Mutating a minibinder against a DUF4431 domain-containing protein

The target is a DUF4431 domain-containing protein from Hyphomicrobium album.

Target sequence: MWRRGVGLLCALVMAAAPCAAQDACYAAGEDGAIAEGRLIERDDAIILKLPKPICLKGCEDSDNVPASGEIHVYALDDGLQKTLRSLIGKDVHLRGSFMGAHTQHHKAPIVMQVQEADEI

Starting binder sequence: SARRERLERMLEYLRNLRRRLEENPEDQDALDNFAELAYLFAREPAFSAEDRARGRAIYDRLVELYDAGEPLPEGEVEEFFDFMEEAILEALAQ

The two are predicted to dock like this:
Amino acid sequence: MWRRGVGLLCALVMAAAPCAAQDACYAAGEDGAIAEGRLIERDDAIILKLPKPICLKGCEDSDNVPASGEIHVYALDDGLQKTLRSLIGKDVHLRGSFMGAHTQHHKAPIVMQVQEADEI
Amino acid sequence: SARRERLERMLEYLRNLRRRLEENPEDQDALDNFAELAYLFAREPAFSAEDRARGRAIYDRLVELYDAGEPLPEGEVEEFFDFMEEAILEALAQ
Repeated sequence: MWRRGVGLLCALVMAAAPCAAQDACYAAGEDGAIAEGRLIERDDAIILKLPKPICLKGCEDSDNVPASGEIHVYALDDGLQKTLRSLIGKDVHLRGSFMGAHTQHHKAPIVMQVQEADEI
Repeated sequence: SARRERLERMLEYLRNLRRRLEENPEDQDALDNFAELAYLFAREPAFSAEDRARGRAIYDRLVELYDAGEPLPEGEVEEFFDFMEEAILEALAQ
């Protein structure tokens, strides 16, 4: 009397698909970068809420930020800072430069020094 | 040019912040903005590595003072602003 033993082989687990969209990070310190979204106020900071998260490729003085849907925005020009405050609650187009947060006063992982601001 | 425009903006910001801190040494918002300007200065490719490193040291000092709620002493106002203005003007002359 013989016994039939049939071991069915294990299923091969399919490899996960590669991550999409790896090549669209902003560069820290790059002049002329564009961001669009809705300005809000949070904890005395002006925050740009993005429709989609962005990533930031860091540099010598700025860490990488893998994803953020929020940007702490500020302007060093006093008139432009007042303009940013007047645009809270609105959809805006900002131009400036990005950096990773670098002081304890920054209220988002990415900050933007704004050079131009327009309502959409 | 983009280089000239960056340097001219930086000079304008610097002169405005100097005016604010000379008028009110207790202006903590101006001190915070000066720290941000020193951070930008430290990353400006038009400056030498030595000048950028000094800009980073100025940034660190300003953050320390702001976090402590302390003013920038008058002698350091003169020292830091004179250094940064000279560096910007020298770069613009090229």

Every structure described here, and every gain, loss or lack of change in binding, is computed rather than measured.

Q: On the binder, Leu37 in helix 2 rests against the target's Leu76, and Asp67 in helix 3 grazes the target's Gln104. What do L37E and D67E do together?

A: They are predicted to weaken binding greatly, and no reliable complex emerges. Placing a charge against a hydrophobic leucine is the likelier cause, though the mutations are not tested separately. The starting sequence remains the working design.

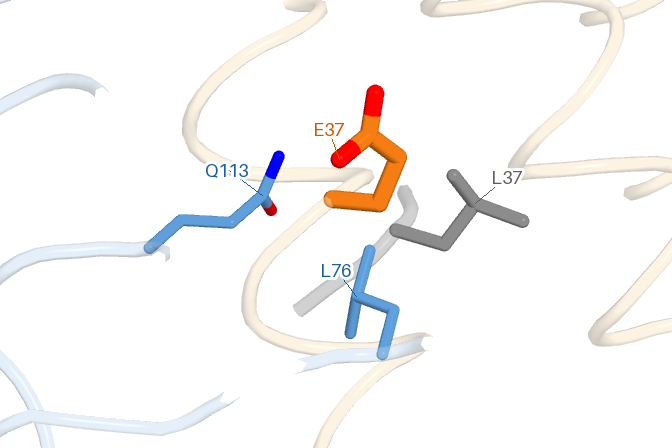
L37E near target Leu76 and Gln113, with the old side chain gray, the new one orange and target residues blue. Here and below, any dashes link polar atoms that lie close in one sampled model; some don't hold up in repeat predictions, and the text doesn't count them.

Q: Binder Glu36, in helix 2, hydrogen-bonds to the target's Tyr74, His102 and His106. How does E36L fare?

A: Predicted affinity decreases sharply, and the mutant is dropped. Its placement on the target is uncertain, probably because leucine cannot form the carboxylate's hydrogen bonds with these polar rings.

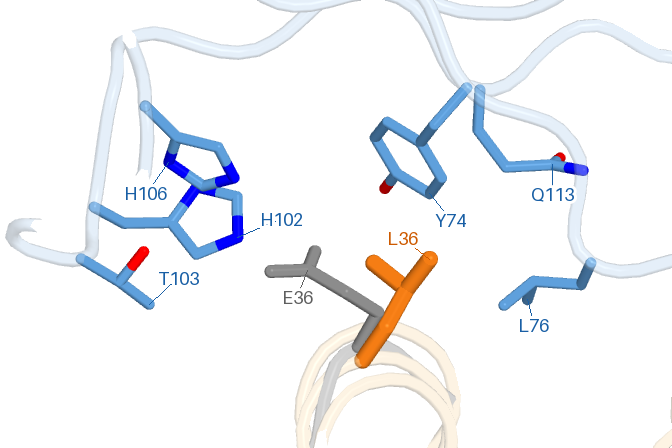
E36L overlaid on the earlier pose, among target Tyr74, Leu76, His102 and His106.

Q: Binder Leu40 in helix 2 touches target Gln113, while binder Arg56 in helix 3 forms a salt bridge with target Asp61. What follows from L40F with R56G?

A: A large decrease in predicted affinity follows, and neither mutation is kept. Without a dependable structure, we can only suspect that phenylalanine crowds its site, that glycine loosens the helix, or both.

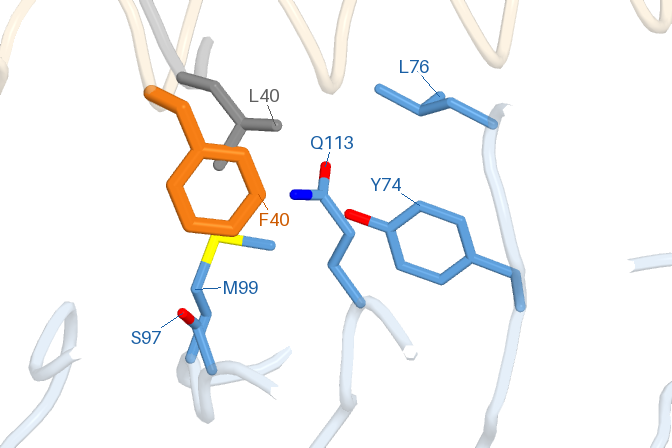
L40F beside target Tyr74, Leu76, Met99 and Gln113.

Q: In binder helix 2, Asp32 brushes target His105. Tyr39, further along, lies against the target's Asp61, Met99 and His102 and hydrogen-bonds to the Asp61 backbone. What about D32E with Y39E?

A: The pair is predicted to weaken binding severely and is set aside. No clear binding position remains. Plausibly, Glu39 gives up aromatic packing and brings a like charge toward target Asp61, although D32E may contribute.

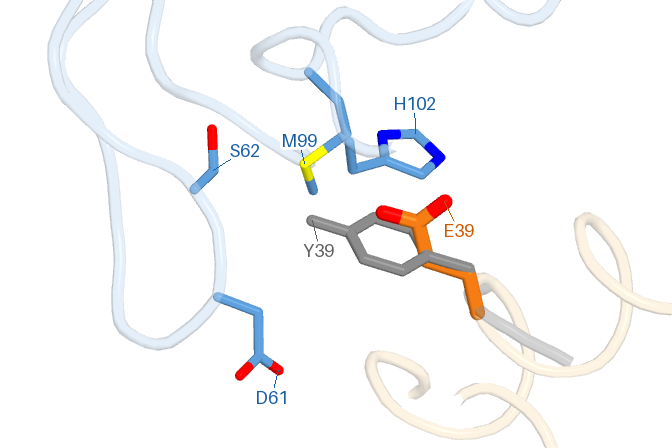
Y39E overlaid on the earlier pose, near target Asp61, Ser62, Met99 and His102.

Q: Tyr59 in binder helix 3 contacts the target's His102 and Thr103 and hydrogen-bonds to the His102 backbone. Suppose Y59F is combined with R56P, which replaces the arginine paired with target Asp61?

A: Predicted affinity decreases steeply, so the working design stands. The complex is too uncertain to read. Proline tends to break helices, making it the main suspect, but this mutant cannot apportion the blame.

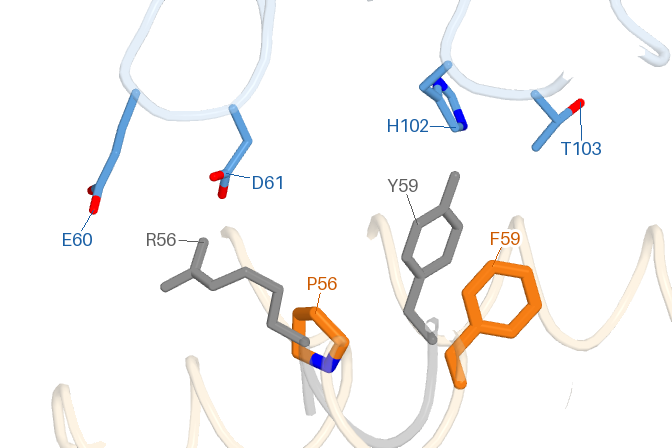
Y59F and R56P overlaid on the earlier pose, with target Glu60, Asp61, His102 and Thr103.

Q: Leu17 in binder helix 1 makes no consistent contact with the target. What does L17F do?

A: It is predicted to strengthen binding and enters the working design. The longer, aromatic side chain reaches target Leu76, and this hydrophobic contact probably explains the gain. Elsewhere, binder Arg43 gains a salt bridge to target Asp61, while binder Leu37 leaves target Leu76 and the binder's Arg6 and Arg9 release target Asp31.

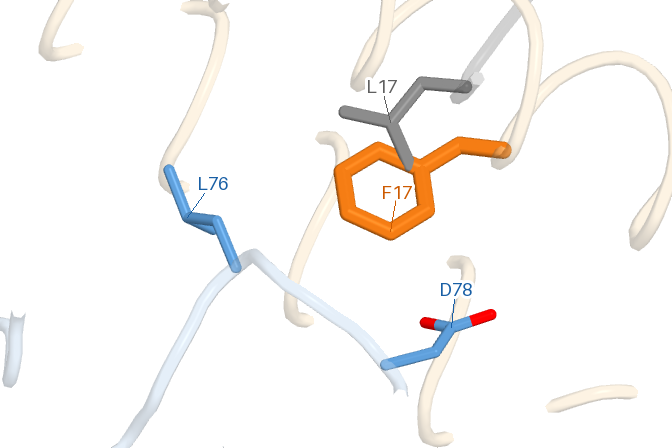
L17F with target Leu76 and Asp78.

Q: Binder Arg20 in helix 1 forms a salt bridge with target Asp78, and binder Val63 in helix 3 just reaches target Thr103. How do R20A and V63E change things?

A: Predicted affinity increases, and both are carried forward. Ala20 gives up its salt bridge, and the one between binder Arg56 and target Asp61 also goes. Glu63, however, settles against the target's Thr103 and Gln104 and hydrogen-bonds to the Gln104 backbone and to His105. These polar contacts may outweigh the losses, though R20A could help too.

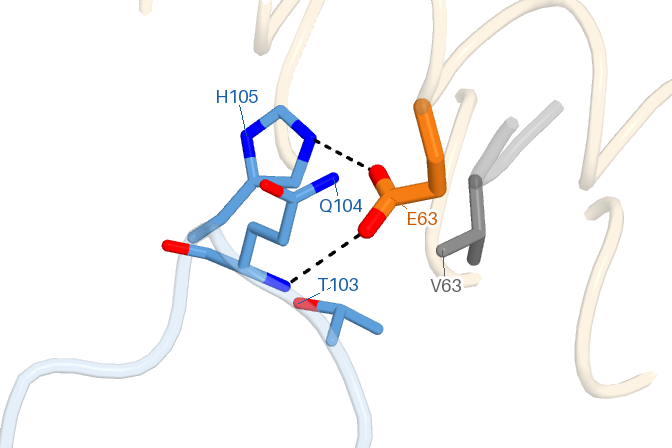
V63E beside target Thr103, Gln104 and His105.

Q: Binder Glu63 now engages the target loop from Thr103 to His105. What happens when E63K reverses its charge?

A: The mutation is predicted to weaken binding drastically, so Glu63 stays. No trustworthy arrangement is found. Lysine's amine cannot accept hydrogen bonds as a carboxylate does, which may make it a poor partner for this loop.

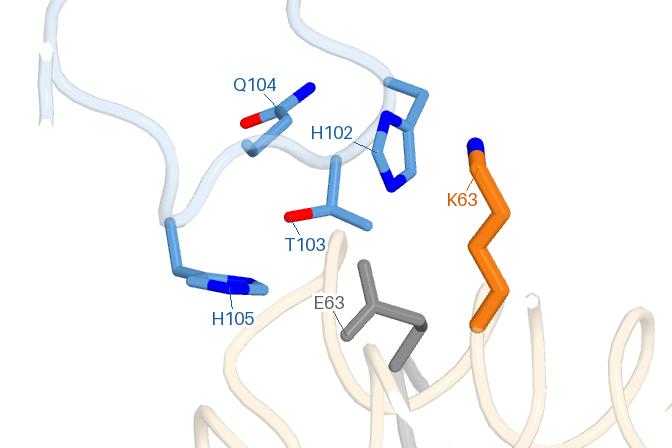
E63K with the target loop from His102 to His105.

Q: The binder's Phe17 and, in helix 2, Asn33 both touch target Leu76, and Asn33 hydrogen-bonds to the backbone of target Ala75. What comes of F17L with N33H?

A: Predicted affinity decreases greatly, and the mutant is discarded. It has no convincing bound structure. Losing the ring probably undoes the earlier gain, but the starting design tolerates Leu17, so the bulkier His33 may also fit badly.

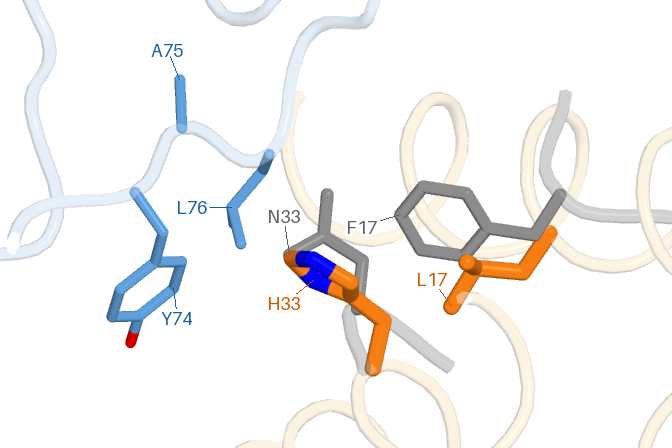
N33H and F17L near target Tyr74, Ala75 and Leu76.

Q: F17Y adds a hydroxyl to the binder ring lying on target Leu76, and Y59F removes the hydroxyl bonded to the backbone of target His102. What is the net effect?

A: The exchange is predicted to strengthen binding, and both mutations join the working design. Tyr17 hydrogen-bonds to the backbone of target Leu76, while Phe59 still leans on target Thr103. The ring apparently suffices at 59, which points to proline in the earlier pairing. The new bond may supply the gain, but neither mutation is isolated.

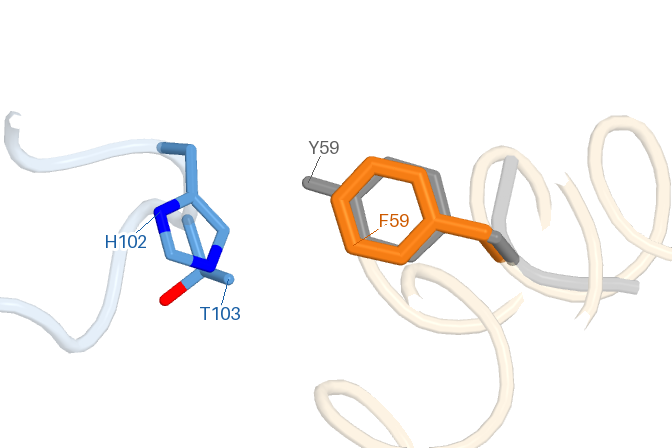
Y59F beside target His102 and Thr103.

Q: Binder Tyr17 has that backbone bond, and binder Asp32 now sits against target His105. Where do Y17F and D32Y lead?

A: Predicted affinity is essentially unchanged, and the working design stays as it is. The binder shifts, with Tyr32 hydrogen-bonding to the target's Thr103 and His106 and touching its Thr103 and His105. Phe17 contacts target Leu76 without the hydrogen bond, so a gain and a loss may cancel.

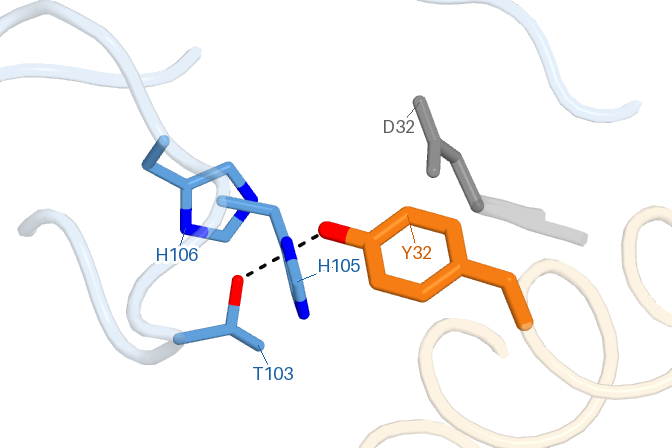
D32Y among target Thr103, His105 and His106.

Q: Binder Ala20 has no lasting contact with the target. What does A20R, a return to the original residue, do alone?

A: It is predicted to weaken binding and is not adopted. The salt bridge to target Asp78 returns, but among other changes binder Asn33 loses its bond to target Ala75, and binder Asp29 its packing against target Gln81. The contacts do not clearly explain the net loss.

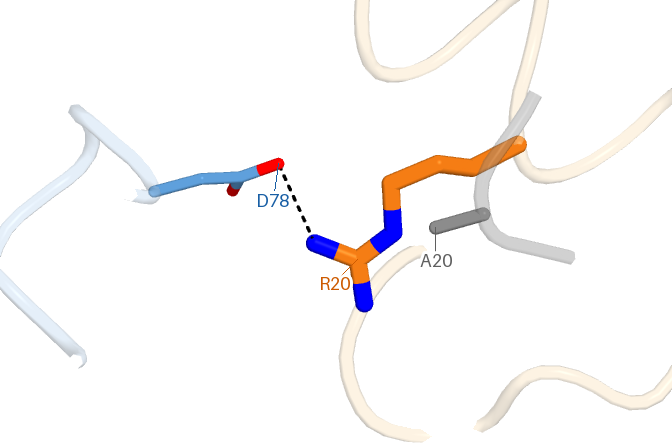
A20R with target Asp78.

Q: Asp60 in binder helix 3 also lacks a regular partner on the target. How does D60E turn out?

A: Predicted affinity holds about level, and Asp60 is retained. Glutamate finds no steady partner either, so a longer side chain of the same charge presumably matters little here.

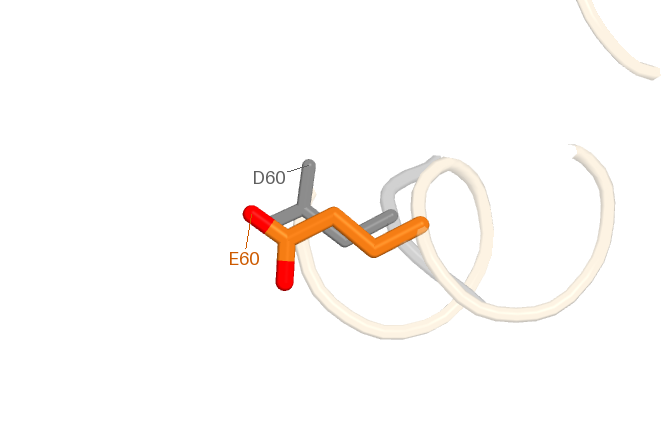
D60E, with no target residue close enough to draw.

Q: Back at binder Asp32, which lies against target His105, what does D32L bring?

A: It brings a decrease in predicted affinity and is left behind. The binder shifts, and leucine only skims target His105. Hydrophobicity alone seems a poor match for this polar loop.

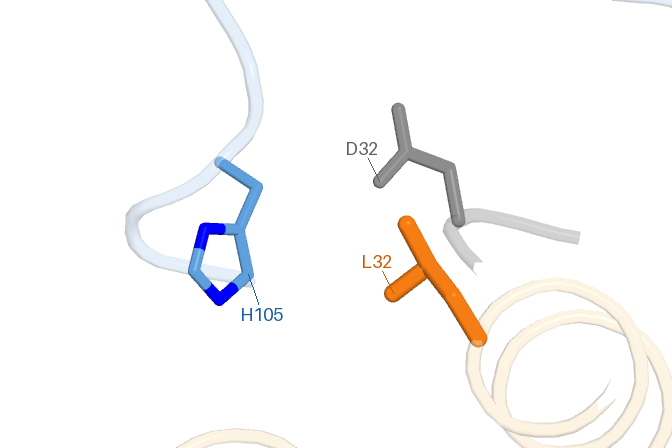
D32L beside target His105.

Q: In binder helix 3, Ala57 makes no stable target contact, while Glu63 touches the target's Thr103 and Gln104 and bonds to the Gln104 backbone. What of A57E with E63I?

A: Together they are predicted to weaken binding greatly, and both are rejected. Ile63 keeps only the contact with target Thr103, and Glu57 engages nothing consistently. Losing the polar hold on target Gln104 is a reasonable explanation, though A57E cannot be cleared.

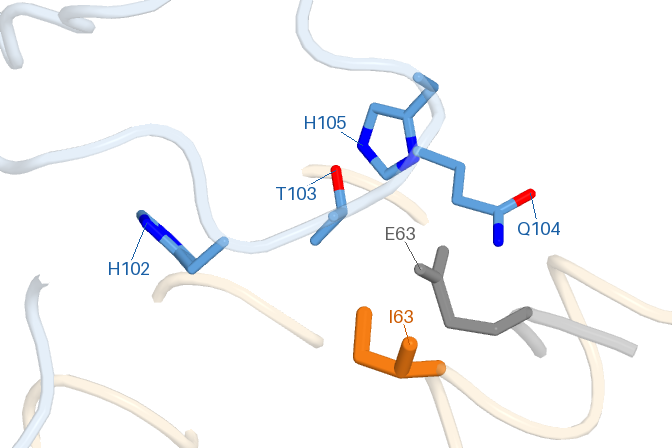
E63I with target His102, Thr103, Gln104 and His105.

Q: Binder Glu36 now hydrogen-bonds to the target's Tyr74 and His102 and touches its Leu76, and binder Asp67 meets target Gln104. How does a mutant with E36A and D67H behave?

A: Its predicted affinity decreases sharply, leaving the working design in place. No credible complex results. Alanine, like leucine before it, lacks the carboxylate, which supports a central role for Glu36, although D67H may add to the loss.

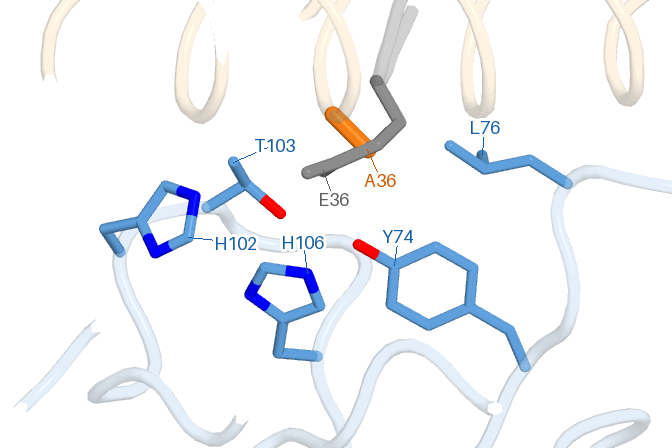
E36A among target Tyr74, Leu76, His102 and His106.

Q: Binder Ala20 still has no steady partner, and binder Asp32 still touches target His105. What if A20R and D32Y come together?

A: The combination is predicted to strengthen binding and becomes the working design. Arg20 forms a salt bridge with target Asp78, and Tyr32 hydrogen-bonds to the target's Thr103 and His106 while resting on its His105. The binder shifts, and its Arg6 and Arg9 both form salt bridges with target Asp31. Since A20R alone decreases predicted affinity, Tyr32 makes the difference here, perhaps by favoring a position that suits the arginine.

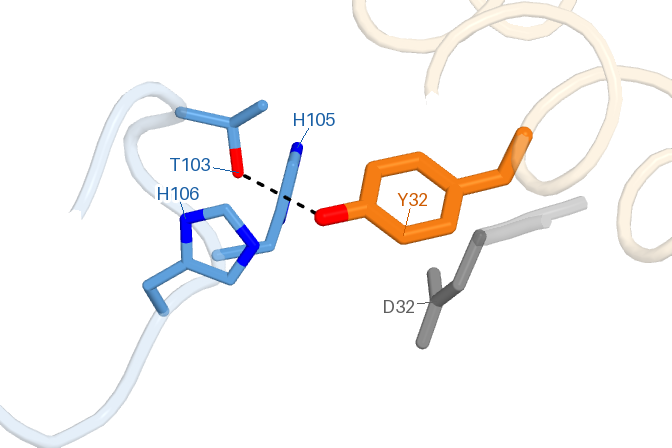
D32Y with target Thr103, His105 and His106.

This last mutant is the best overall, with a confidently modelled interface and a large increase in predicted affinity over the start. It carries L17Y, R20 restored, D32Y, Y59F and V63E.

Final binder sequence: SARRERLERMLEYLRNYRRRLEENPEDQDALYNFAELAYLFAREPAFSAEDRARGRAIFDRLEELYDAGEPLPEGEVEEFFDFMEEAILEALAQ

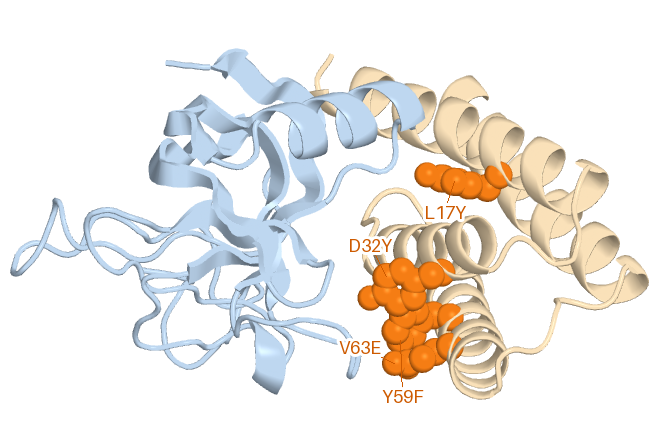
The whole final complex, with the target pale blue, the binder pale orange and side chains that differ from the start as orange spheres.

For this target, the predictions favor a binder that meets the loop from His102 to His106 with carboxylates and aromatic rings. Binder Glu36 has the clearest support as a hydrogen-bonding anchor. Glutamate is also favored at 63, although it finally retains only packing against target Thr103. Tyrosine at 32 offers both packing and hydrogen bonds, and phenylalanine suffices at 59. The binder's Tyr39 and Leu40 cover target Met99, though neither is tested alone.

Around target Leu76, the predictions favor hydrophobic and aromatic cover from the binder's Tyr13, Leu37 and a ring at 17, probably best a tyrosine that can reach the backbone. Binder arginines at 6, 9, 20 and 43 complement the target's Asp31, Asp78 and Asp63, but a salt bridge is no guarantee: restoring Arg20 is favored only alongside Tyr32.

On the binder, the predictions argue against removing the carboxylate at 36, or placing lysine at 63 or leucine at 32. With less certainty, because the evidence comes from paired mutations, they also disfavor glutamate at 37 or 39, bulkier residues at 33 or 40, isoleucine at 63 and helix breakers at 56.